The surface we are looking at belongs to a glutathione transferase from a flowering plant. A strand bearing an exposed arginine runs beside a helix, with the start of the chain nearby, and an antibody Fv lies across this patch. Every structure and every effect on binding here is predicted by computation, not measured.

Here is the target: MALEVCSKAAAGAPDVLGDCPFTQRVLLTLEEKKVPYTMHLIDVDNKPQWFLDVNPEGKVPVIKIGERWVPDSDVITQIIEEKYPDPSLATPPESTSV

And here is the starting antibody: VH: QVQLVQSGAEVKKPGASVKLSCKASGFNFNIHFISWVRQAPGQGLEWMGEILAAQDLTNYAQKFQGRVTITADTSTSTAYMELSSLRSEDTAVYYCARPRLFLDDSSRPSAGDDVESWGQGTLVTVSS VL: DIQMTQSPSSLSASVGDKVTITCHASQGISDSLAWYQQKPGKAPKPLIYAASNLESGVPSRFSGGGSGADYTLTISSLQPEDFATYYCQQDYRQRWTFGQGTKVEIK

Backbone model:
């Protein structure tokens, strides 16, 4: 069962991936770790009720893990790193300050 | 080693509230759900609700909506469950639990999100 | 909510007996079923996840089966330490529901 990712749809084009840096971070993490996923494009200007039911804040990205919906790109990235540690995308703190 | 260590037994009168704690160790508390499940004497298990600490994201069983409040303190890796307007029927052992993380590429099947770890339980007795 | 019904509510058995416990869900749950063992005064212990997968450290005499809405827990040769109460749980929906339990007693 693949991960399901809720991503921002382009304004006025509900079938086109929009420009959201938080979503891009999650997708790049999944691509780098070669983790398969499916995508739900969310019209952030007219959010579907099912999305608000599982994510009351209404923000993207959100992933579905098992039967749980998890918001926030930082939390999502940490979960993916914990489950798929290789290749490591976590950078030691001294490395990130250079 | 994952551990969930719960607060001690409580004795309460009807109408009072109780707040139980569940201290986590051995895992990243912020990114795991903590669930609360209770078991009345001689009865089965009943899910009450859960929290994802990093997002303060809570879900409650409809039966307990309005009476249960689940919170978390990320600085101490501790989840809390408060149950108000206690009745004798609320006499039970209360467990905190950590659901599994399921991803399709794991060594585990992707079906569901059952309990991976249980706390030791806290007895709450409500007597008049 | 998905109702979980176990059969039997209790049973008496001797060491060495084969024991089968059934669990019926009010709808199909796509193998999203777990089994737990609970002894008095203890938290439930995970036995089986996803209908048929044994938890680490669980003896091979335990097995899970079934599909759709109907599932079984089998103990092929009952041991003295297996006298306990057994619960099934659906995790097909986030709102977990549990069977009422099956108490296995020594004959």
């Amino acid at each position: 069962m693949a991960l399901e990712v809720c991503s921002k749809a382009a304004a006025g084009a509900p079938d086109v991936l929009g420009d959201c840096p938080f979503t891009q971070r999650v997708l790049l993490t999944l691509e780098e770790k070669k983790v398969p996923y499916t995508m739900h494009l969310i019209d952030v200007d007219n959010k579907p009720q099912w999305f608000l039911d599982v994510n009351p804040e209404g923000k993207v990205p959100v992933i579905k893990i098992g039967e749980r919906w998890v918001p926030d790109s930082d939390v999502i990235t940490q979960i993916i790193e914990e489950k798929y540690p290789d290749p490591s995308l976590a950078t030691p703190p001294e490395s990130t300050s250079v | 080693q994952v551990q969930l260590v719960q607060s001690g037994a409580e004795v309460k009168k009807p109408g009072a509230s109780v707040k139980l704690s569940c201290k986590a160790s051995g895992f990243n508390f912020n990114i795991h759900f903590i669930s609360w499940v209770r078991q009345a004497p001689g009865q089965g298990l009943e899910w009450m609700g859960e929290i994802l600490a990093a997002q303060d994201l809570t879900n409650y069983a409809q039966k307990f909506q309005g009476r249960v409040t689940i919170t978390a303190d990320t600085s101490t890796s501790t989840a809390y469950m408060e149950l108000s307007s206690l009745r004798s029927e609320d006499t039970a052992v209360y467990y905190c639990a950590r659901p599994r993380l399921f991803l399709d590429d794991s060594s585990r099947p992707s079906a569901g999100d059952d309990v991976e770890s249980w706390g030791q339980g806290t007895l709450v007795t409500v007597s008049s | 909510d998905i109702q979980m019904t176990q059969s039997p509510s209790s049973l008496s058995a001797s060491v060495g007996d084969k024991v089968t416990i059934t669990c019926h869900a009010s709808q199909g749950i796509s193998d999203s079923l777990a089994w737990y063992q609970q002894k008095p005064g203890k938290a439930p212990k995970p036995l089986i996840y996803a209908a048929s997968n044994l938890e680490s450290g669980v003896p091979s005499r335990f097995s899970g089966g079934g599909s759709g809405a109907d599932y079984t827990l089998t103990i092929s040769s009952l041991q003295p330490e297996d006298f306990a109460t057994y619960y099934c749980q659906q995790d097909y929906r986030q709102r977990w529901t549990f069977g009422q339990g099956t108490k296995v007693e020594i004959k």

H: and L: mark heavy and light chain residues, numbered sequentially along each chain, and residues without a prefix are the target's. Each round modifies the best design so far, the incumbent, and is compared with it.

We begin in CDR-H1 with H:I31F and H:F33E. The isoleucine rests against V75, Q78, I79 and E82 on the helix, and the phenylalanine against R68 and V70 on the strand. The pair yields a binder predicted to grip far less firmly, with no reliable placement on the target. Crowding at the helix or charge beside V70 could be responsible; we cannot separate them.

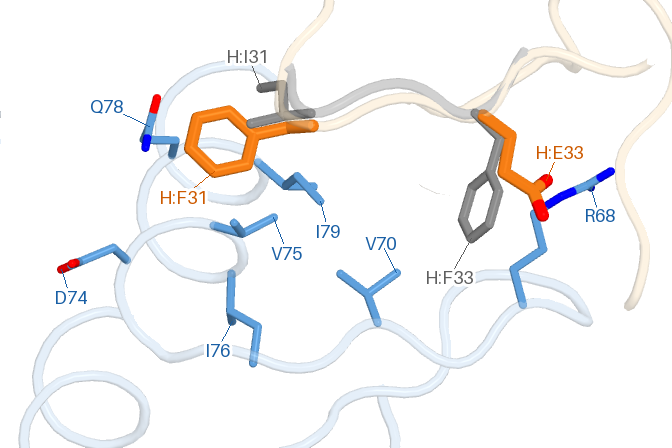
H:I31F and H:F33E overlaid on the earlier pose near R68, V70, V75, Q78 and I79, with old side chains gray, new ones orange and target residues blue. In every panel, a dashed line is a polar contact in that particular model; the text goes by what most predictions agree on, which may be fewer bonds.

Next is H:D104A in CDR-H3, where the aspartate touches M1 and hydrogen bonds to its backbone. Interaction is predicted to be favoured, and this becomes the incumbent. The alanine only brushes M1, A2 and L3, but H:F102 gains a backbone hydrogen bond with G66, L:D91 a salt bridge with R68, and L:Y92 contact with E67. Releasing the chain end may let the loops settle better.

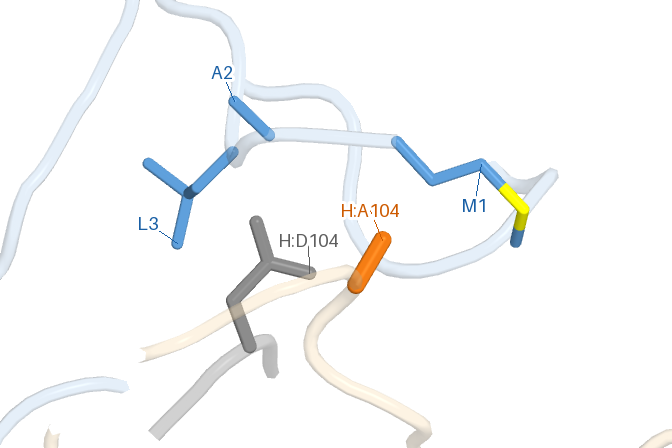
H:D104A beside M1, A2 and L3.

Now we enlarge that lightly touching alanine with H:A104L and add H:Q55M in CDR-H2, where glutamine lies on D72 and V75. Per the model, recognition is probably much impaired. The methionine also reaches P71 and the leucine's backbone bonds to Y84, but the bond to G66 disappears. The extra bulk may displace CDR-H3, though either substitution could be responsible.

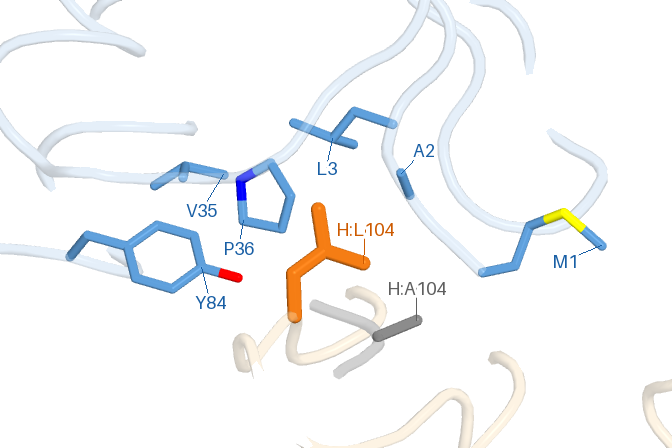
H:A104L with M1, L3, P36 and Y84, the old binder overlaid on the new pose.

H:I31A shortens the isoleucine on the helix, with nothing else changed. The computed grip is far weaker. Alanine merely grazes Q78 and I79, suggesting that this spot needs enough hydrocarbon to cover V75 and I79.

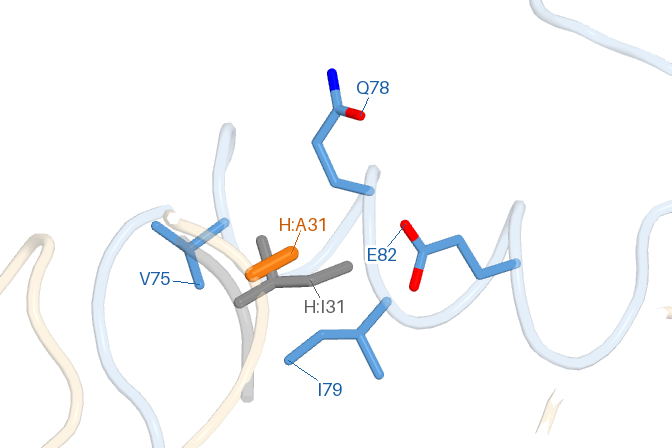
H:I31A facing V75, Q78, I79 and E82.

In CDR-L3, L:Y92N replaces the tyrosine leaning on E67. Interaction is expected to be disfavoured. Asparagine hardly reaches E67, and the heavy chain's bond to G66 goes too, so the broad ring may help steady this edge of the interface.

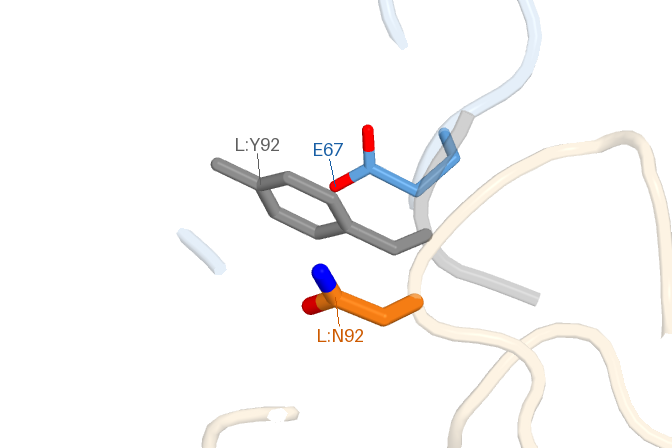
L:Y92N next to E67.

H:L103V trims a CDR-H3 leucine that contacts L3, I65, K83 and Y84. The model says this probably enhances recognition, and we carry it forward with H:D104A. Valine itself makes no lasting contact. Instead the pose shifts: the G66 bond is given up, H:L101 and H:F102 settle on I65, and the backbone of H:R100 bonds to K83. The smaller residue apparently makes room for its neighbours.

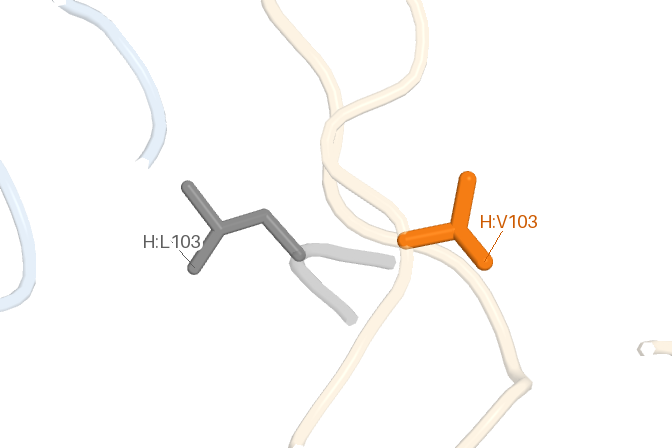
H:L103V, the old binder overlaid on the new pose, with no target residue near enough to draw.

Then come H:F33Q, removing the ring over R68 and V70, and H:P109Y, replacing a CDR-H3 proline on L3 and P36. This binder is predicted to hold less firmly than the incumbent. Glutamine keeps R68 but loses V70. Tyrosine spreads over the chain's start and I65 and bonds to the G66 backbone, while H:R100 loses K83. The new contacts seem not to repay the losses, but neither substitution is isolated.

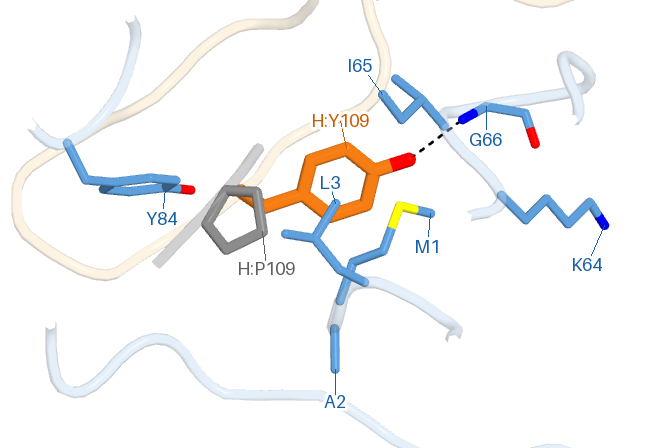
H:P109Y among M1, A2, L3, I65 and G66.

H:E50A removes a CDR-H2 salt bridge to R68, while H:S106I replaces a serine that skims Y84. Interaction is predicted to be strongly disfavoured, and no dependable pose emerges. Losing the charge pair is a plausible cause, though the isoleucine may contribute.

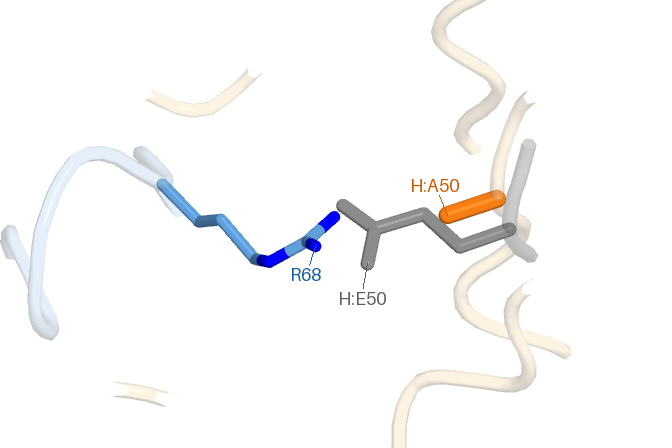
H:E50A opposite R68.

H:H32N changes the CDR-H1 histidine that lies against E82 and hydrogen bonds to it. Modelled recognition suffers greatly. Asparagine scarcely meets E82, the pose moves, and H:R100 and H:F102 lose their backbone bonds to K83. Asparagine can donate hydrogen bonds too, so the ring's reach and shape probably matter.

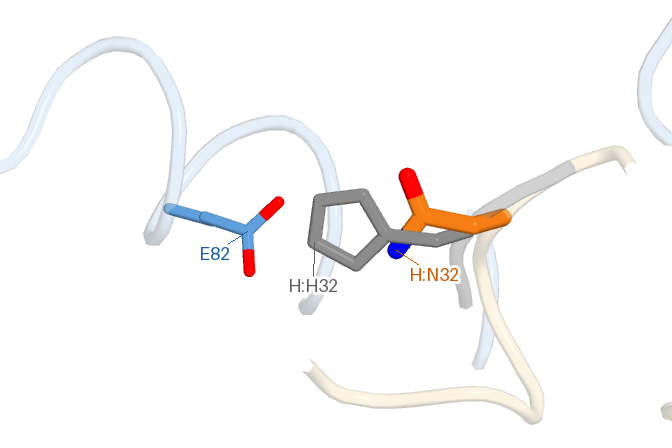
H:H32N beside E82.

L:R93D reverses the charge of a CDR-L3 arginine resting on E67. We get a weaker predicted grip. Aspartate makes little contact with E67, as we might expect between two acids. The K83 bonds vanish again, which suggests they are sensitive to changes well outside CDR-H3.

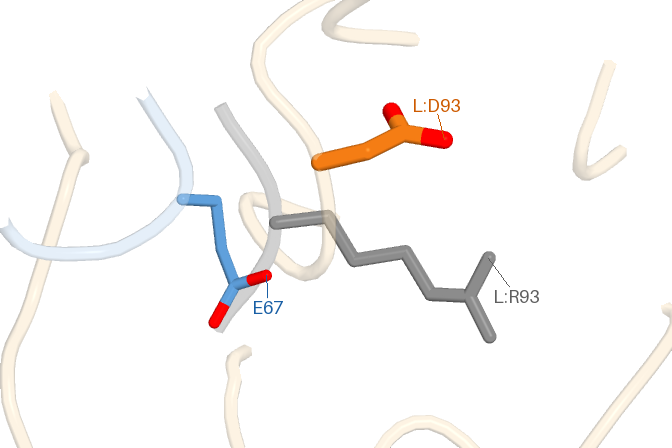
L:R93D near E67.

H:S110D puts an acid in CDR-H3 where serine only just touches M1. Under this variant, computed interaction is heavily disfavoured. Aspartate finds no stable partner, the K83 bonds go, and H:L101 leaves R68. The loop may be rearranging, but the contacts do not explain so large an effect.

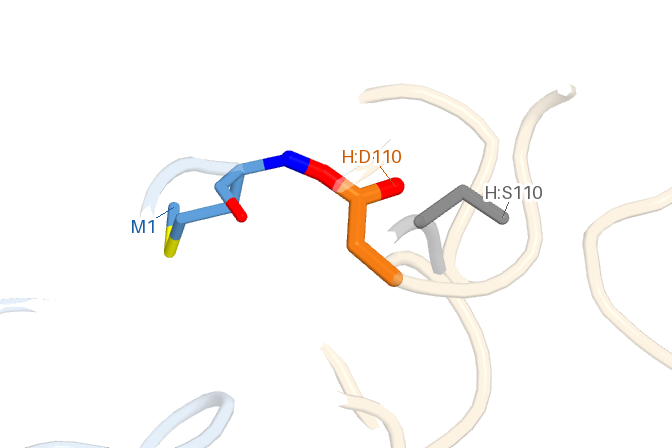
H:S110D with M1.

We return to the proline on L3 and P36, this time with H:P109L alone. Per the model, recognition is probably badly impaired. Leucine keeps no consistent contact, and the K83 bonds are again lost. Proline restricts its backbone, so it may be shaping the loop in a way leucine cannot.

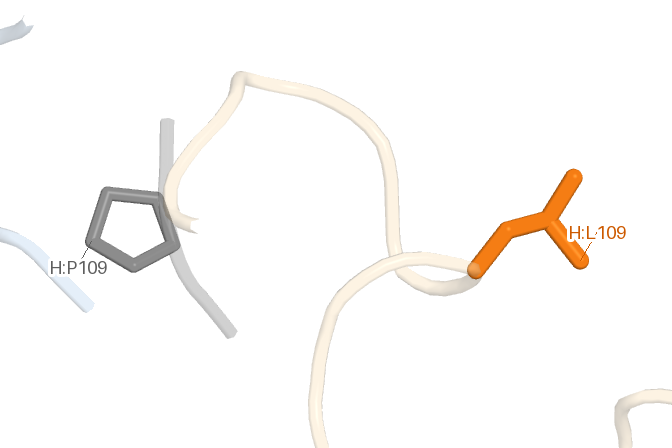
H:P109L, the old binder overlaid on the new pose, with no target residue within drawing range.

H:E50Q neutralises the glutamate paired with R68, and H:F102M replaces a ring that touches M1, I65, K83 and Y84. Together they give a far looser predicted grip. In a shifted pose, glutamine offers R68 a hydrogen bond instead of a salt bridge. Methionine touches L3, I65 and Y84 but not K83, and H:N28 lets go of Q78. The missing charge and the missing ring could both matter.

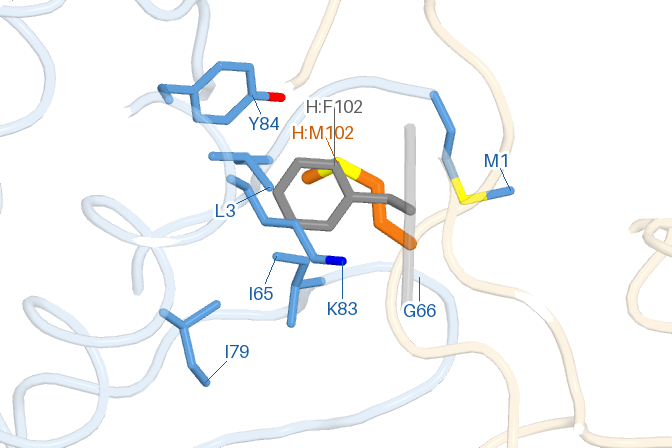
H:F102M among M1, L3, I65, K83 and Y84.

H:R108G and H:A111Q both fall in CDR-H3, where the arginine now grazes P36 and Y84 and the alanine has no regular partner. Interaction is predicted to be favoured, so both join the incumbent. The glycine backbone hydrogen bonds to Y84, glutamine reaches M1, and the backbone of L:Q94 bonds to E67. Glycine's flexibility and glutamine's length may each help, but the credit belongs to the pair.

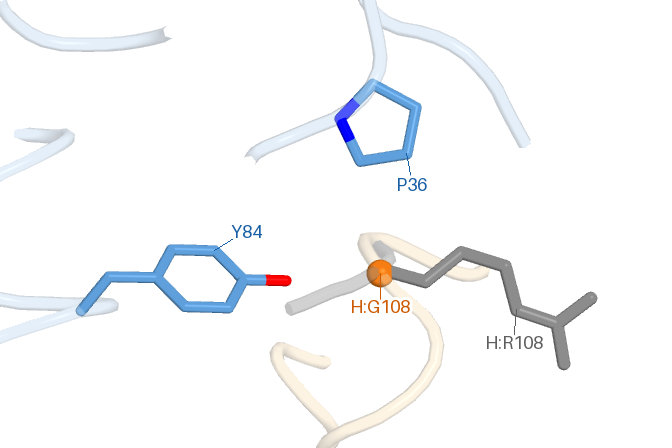
H:R108G near P36 and Y84.

H:E50L tests the salt bridge to R68 on its own. The model indicates that recognition is probably impaired. Leucine barely meets the arginine, H:L101 leaves I65 and R68, and new CDR-H2 contacts with V70 and P71 do not compensate. Alanine, glutamine and leucine all lack the negative charge, which is likely what this position needs.

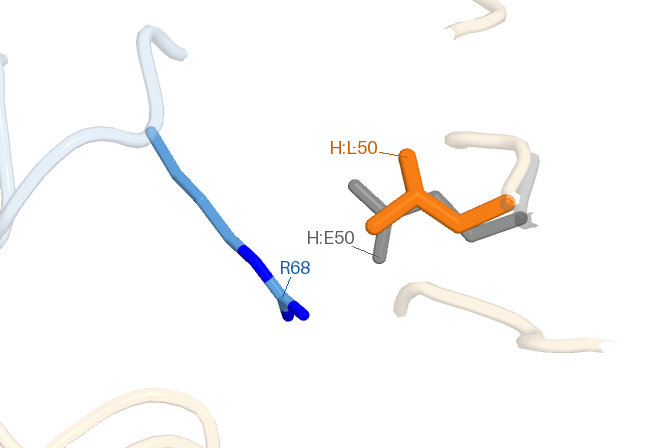
H:E50L opposite R68.

H:D113R reverses another salt bridge partner of R68, this one in CDR-H3. The resulting binder is expected to grip less firmly. The new arginine lies against R68, placing positive charges together, and H:L101 again loses I65 and R68. Repulsion is the likely explanation.

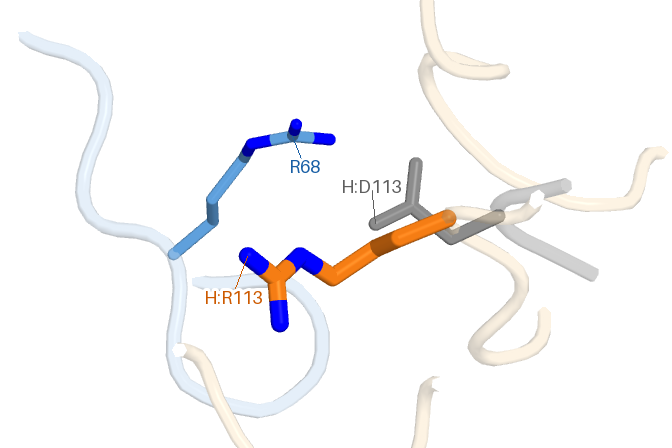
H:D113R alongside R68.

H:L52Y enlarges a CDR-H2 leucine in faint contact with V70 and V75. Interaction is predicted to be sharply disfavoured, and the model cannot place the antibody with confidence. Light contact need not mean spare room, and the ring probably does not fit.

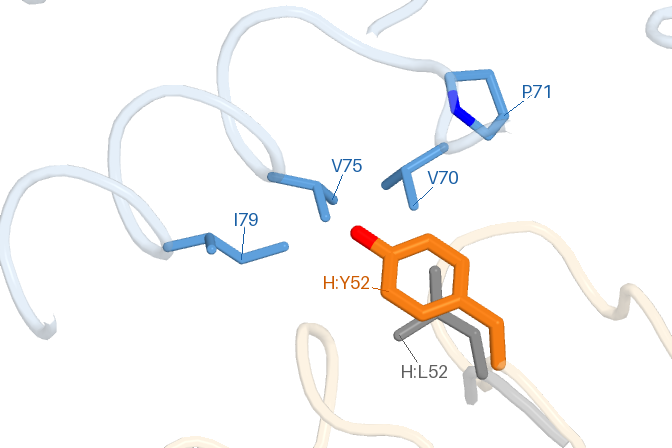
H:L52Y overlaid on the earlier pose, with V70, P71, V75 and I79.

The best design overall therefore carries H:L103V, H:D104A, H:R108G and H:A111Q, all in CDR-H3. It is predicted to bind far better than the start, with a confidently modelled interface.

Here is its sequence: VH: QVQLVQSGAEVKKPGASVKLSCKASGFNFNIHFISWVRQAPGQGLEWMGEILAAQDLTNYAQKFQGRVTITADTSTSTAYMELSSLRSEDTAVYYCARPRLFVADSSGPSQGDDVESWGQGTLVTVSS VL: DIQMTQSPSSLSASVGDKVTITCHASQGISDSLAWYQQKPGKAPKPLIYAASNLESGVPSRFSGGGSGADYTLTISSLQPEDFATYYCQQDYRQRWTFGQGTKVEIK

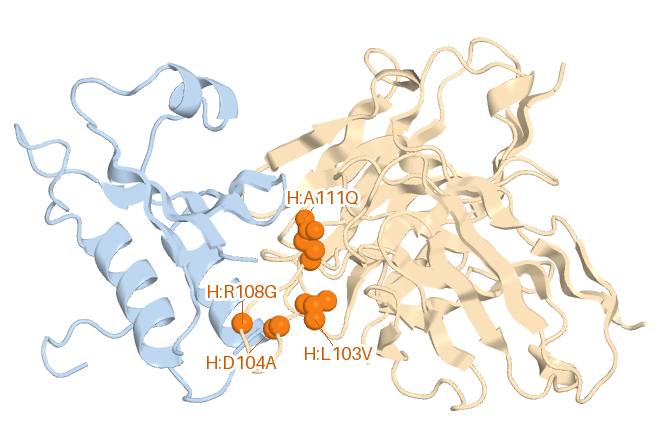
The whole final complex, target pale blue and binder pale orange, with side chains that differ from the start as orange spheres.

So what does this target want? Around R68, the predictions favour acids at H:E50 and H:D113, with the H:F33 ring covering R68 and V70. Neighbouring E67 suits a positive charge at L:R93, which forms a salt bridge in the final model, and a tyrosine at L:Y92. On the helix, they favour a branched hydrophobe at H:I31, histidine at H:H32 for E82, and H:N28 bonded to Q78.

In CDR-H3, the favoured arrangement has hydrophobic H:L101 and H:F102 on I65, backbone bonds to K83 and Y84, and proline at H:P109. Modest side chains at H:V103 and H:A104, and the pairing of H:G108 with H:Q111, appear to help the loop fit. The predictions argue against removing or reversing the charges facing R68 and E67, shrinking H:I31, putting a bulky ring at H:L52, or adding an acid at H:S110.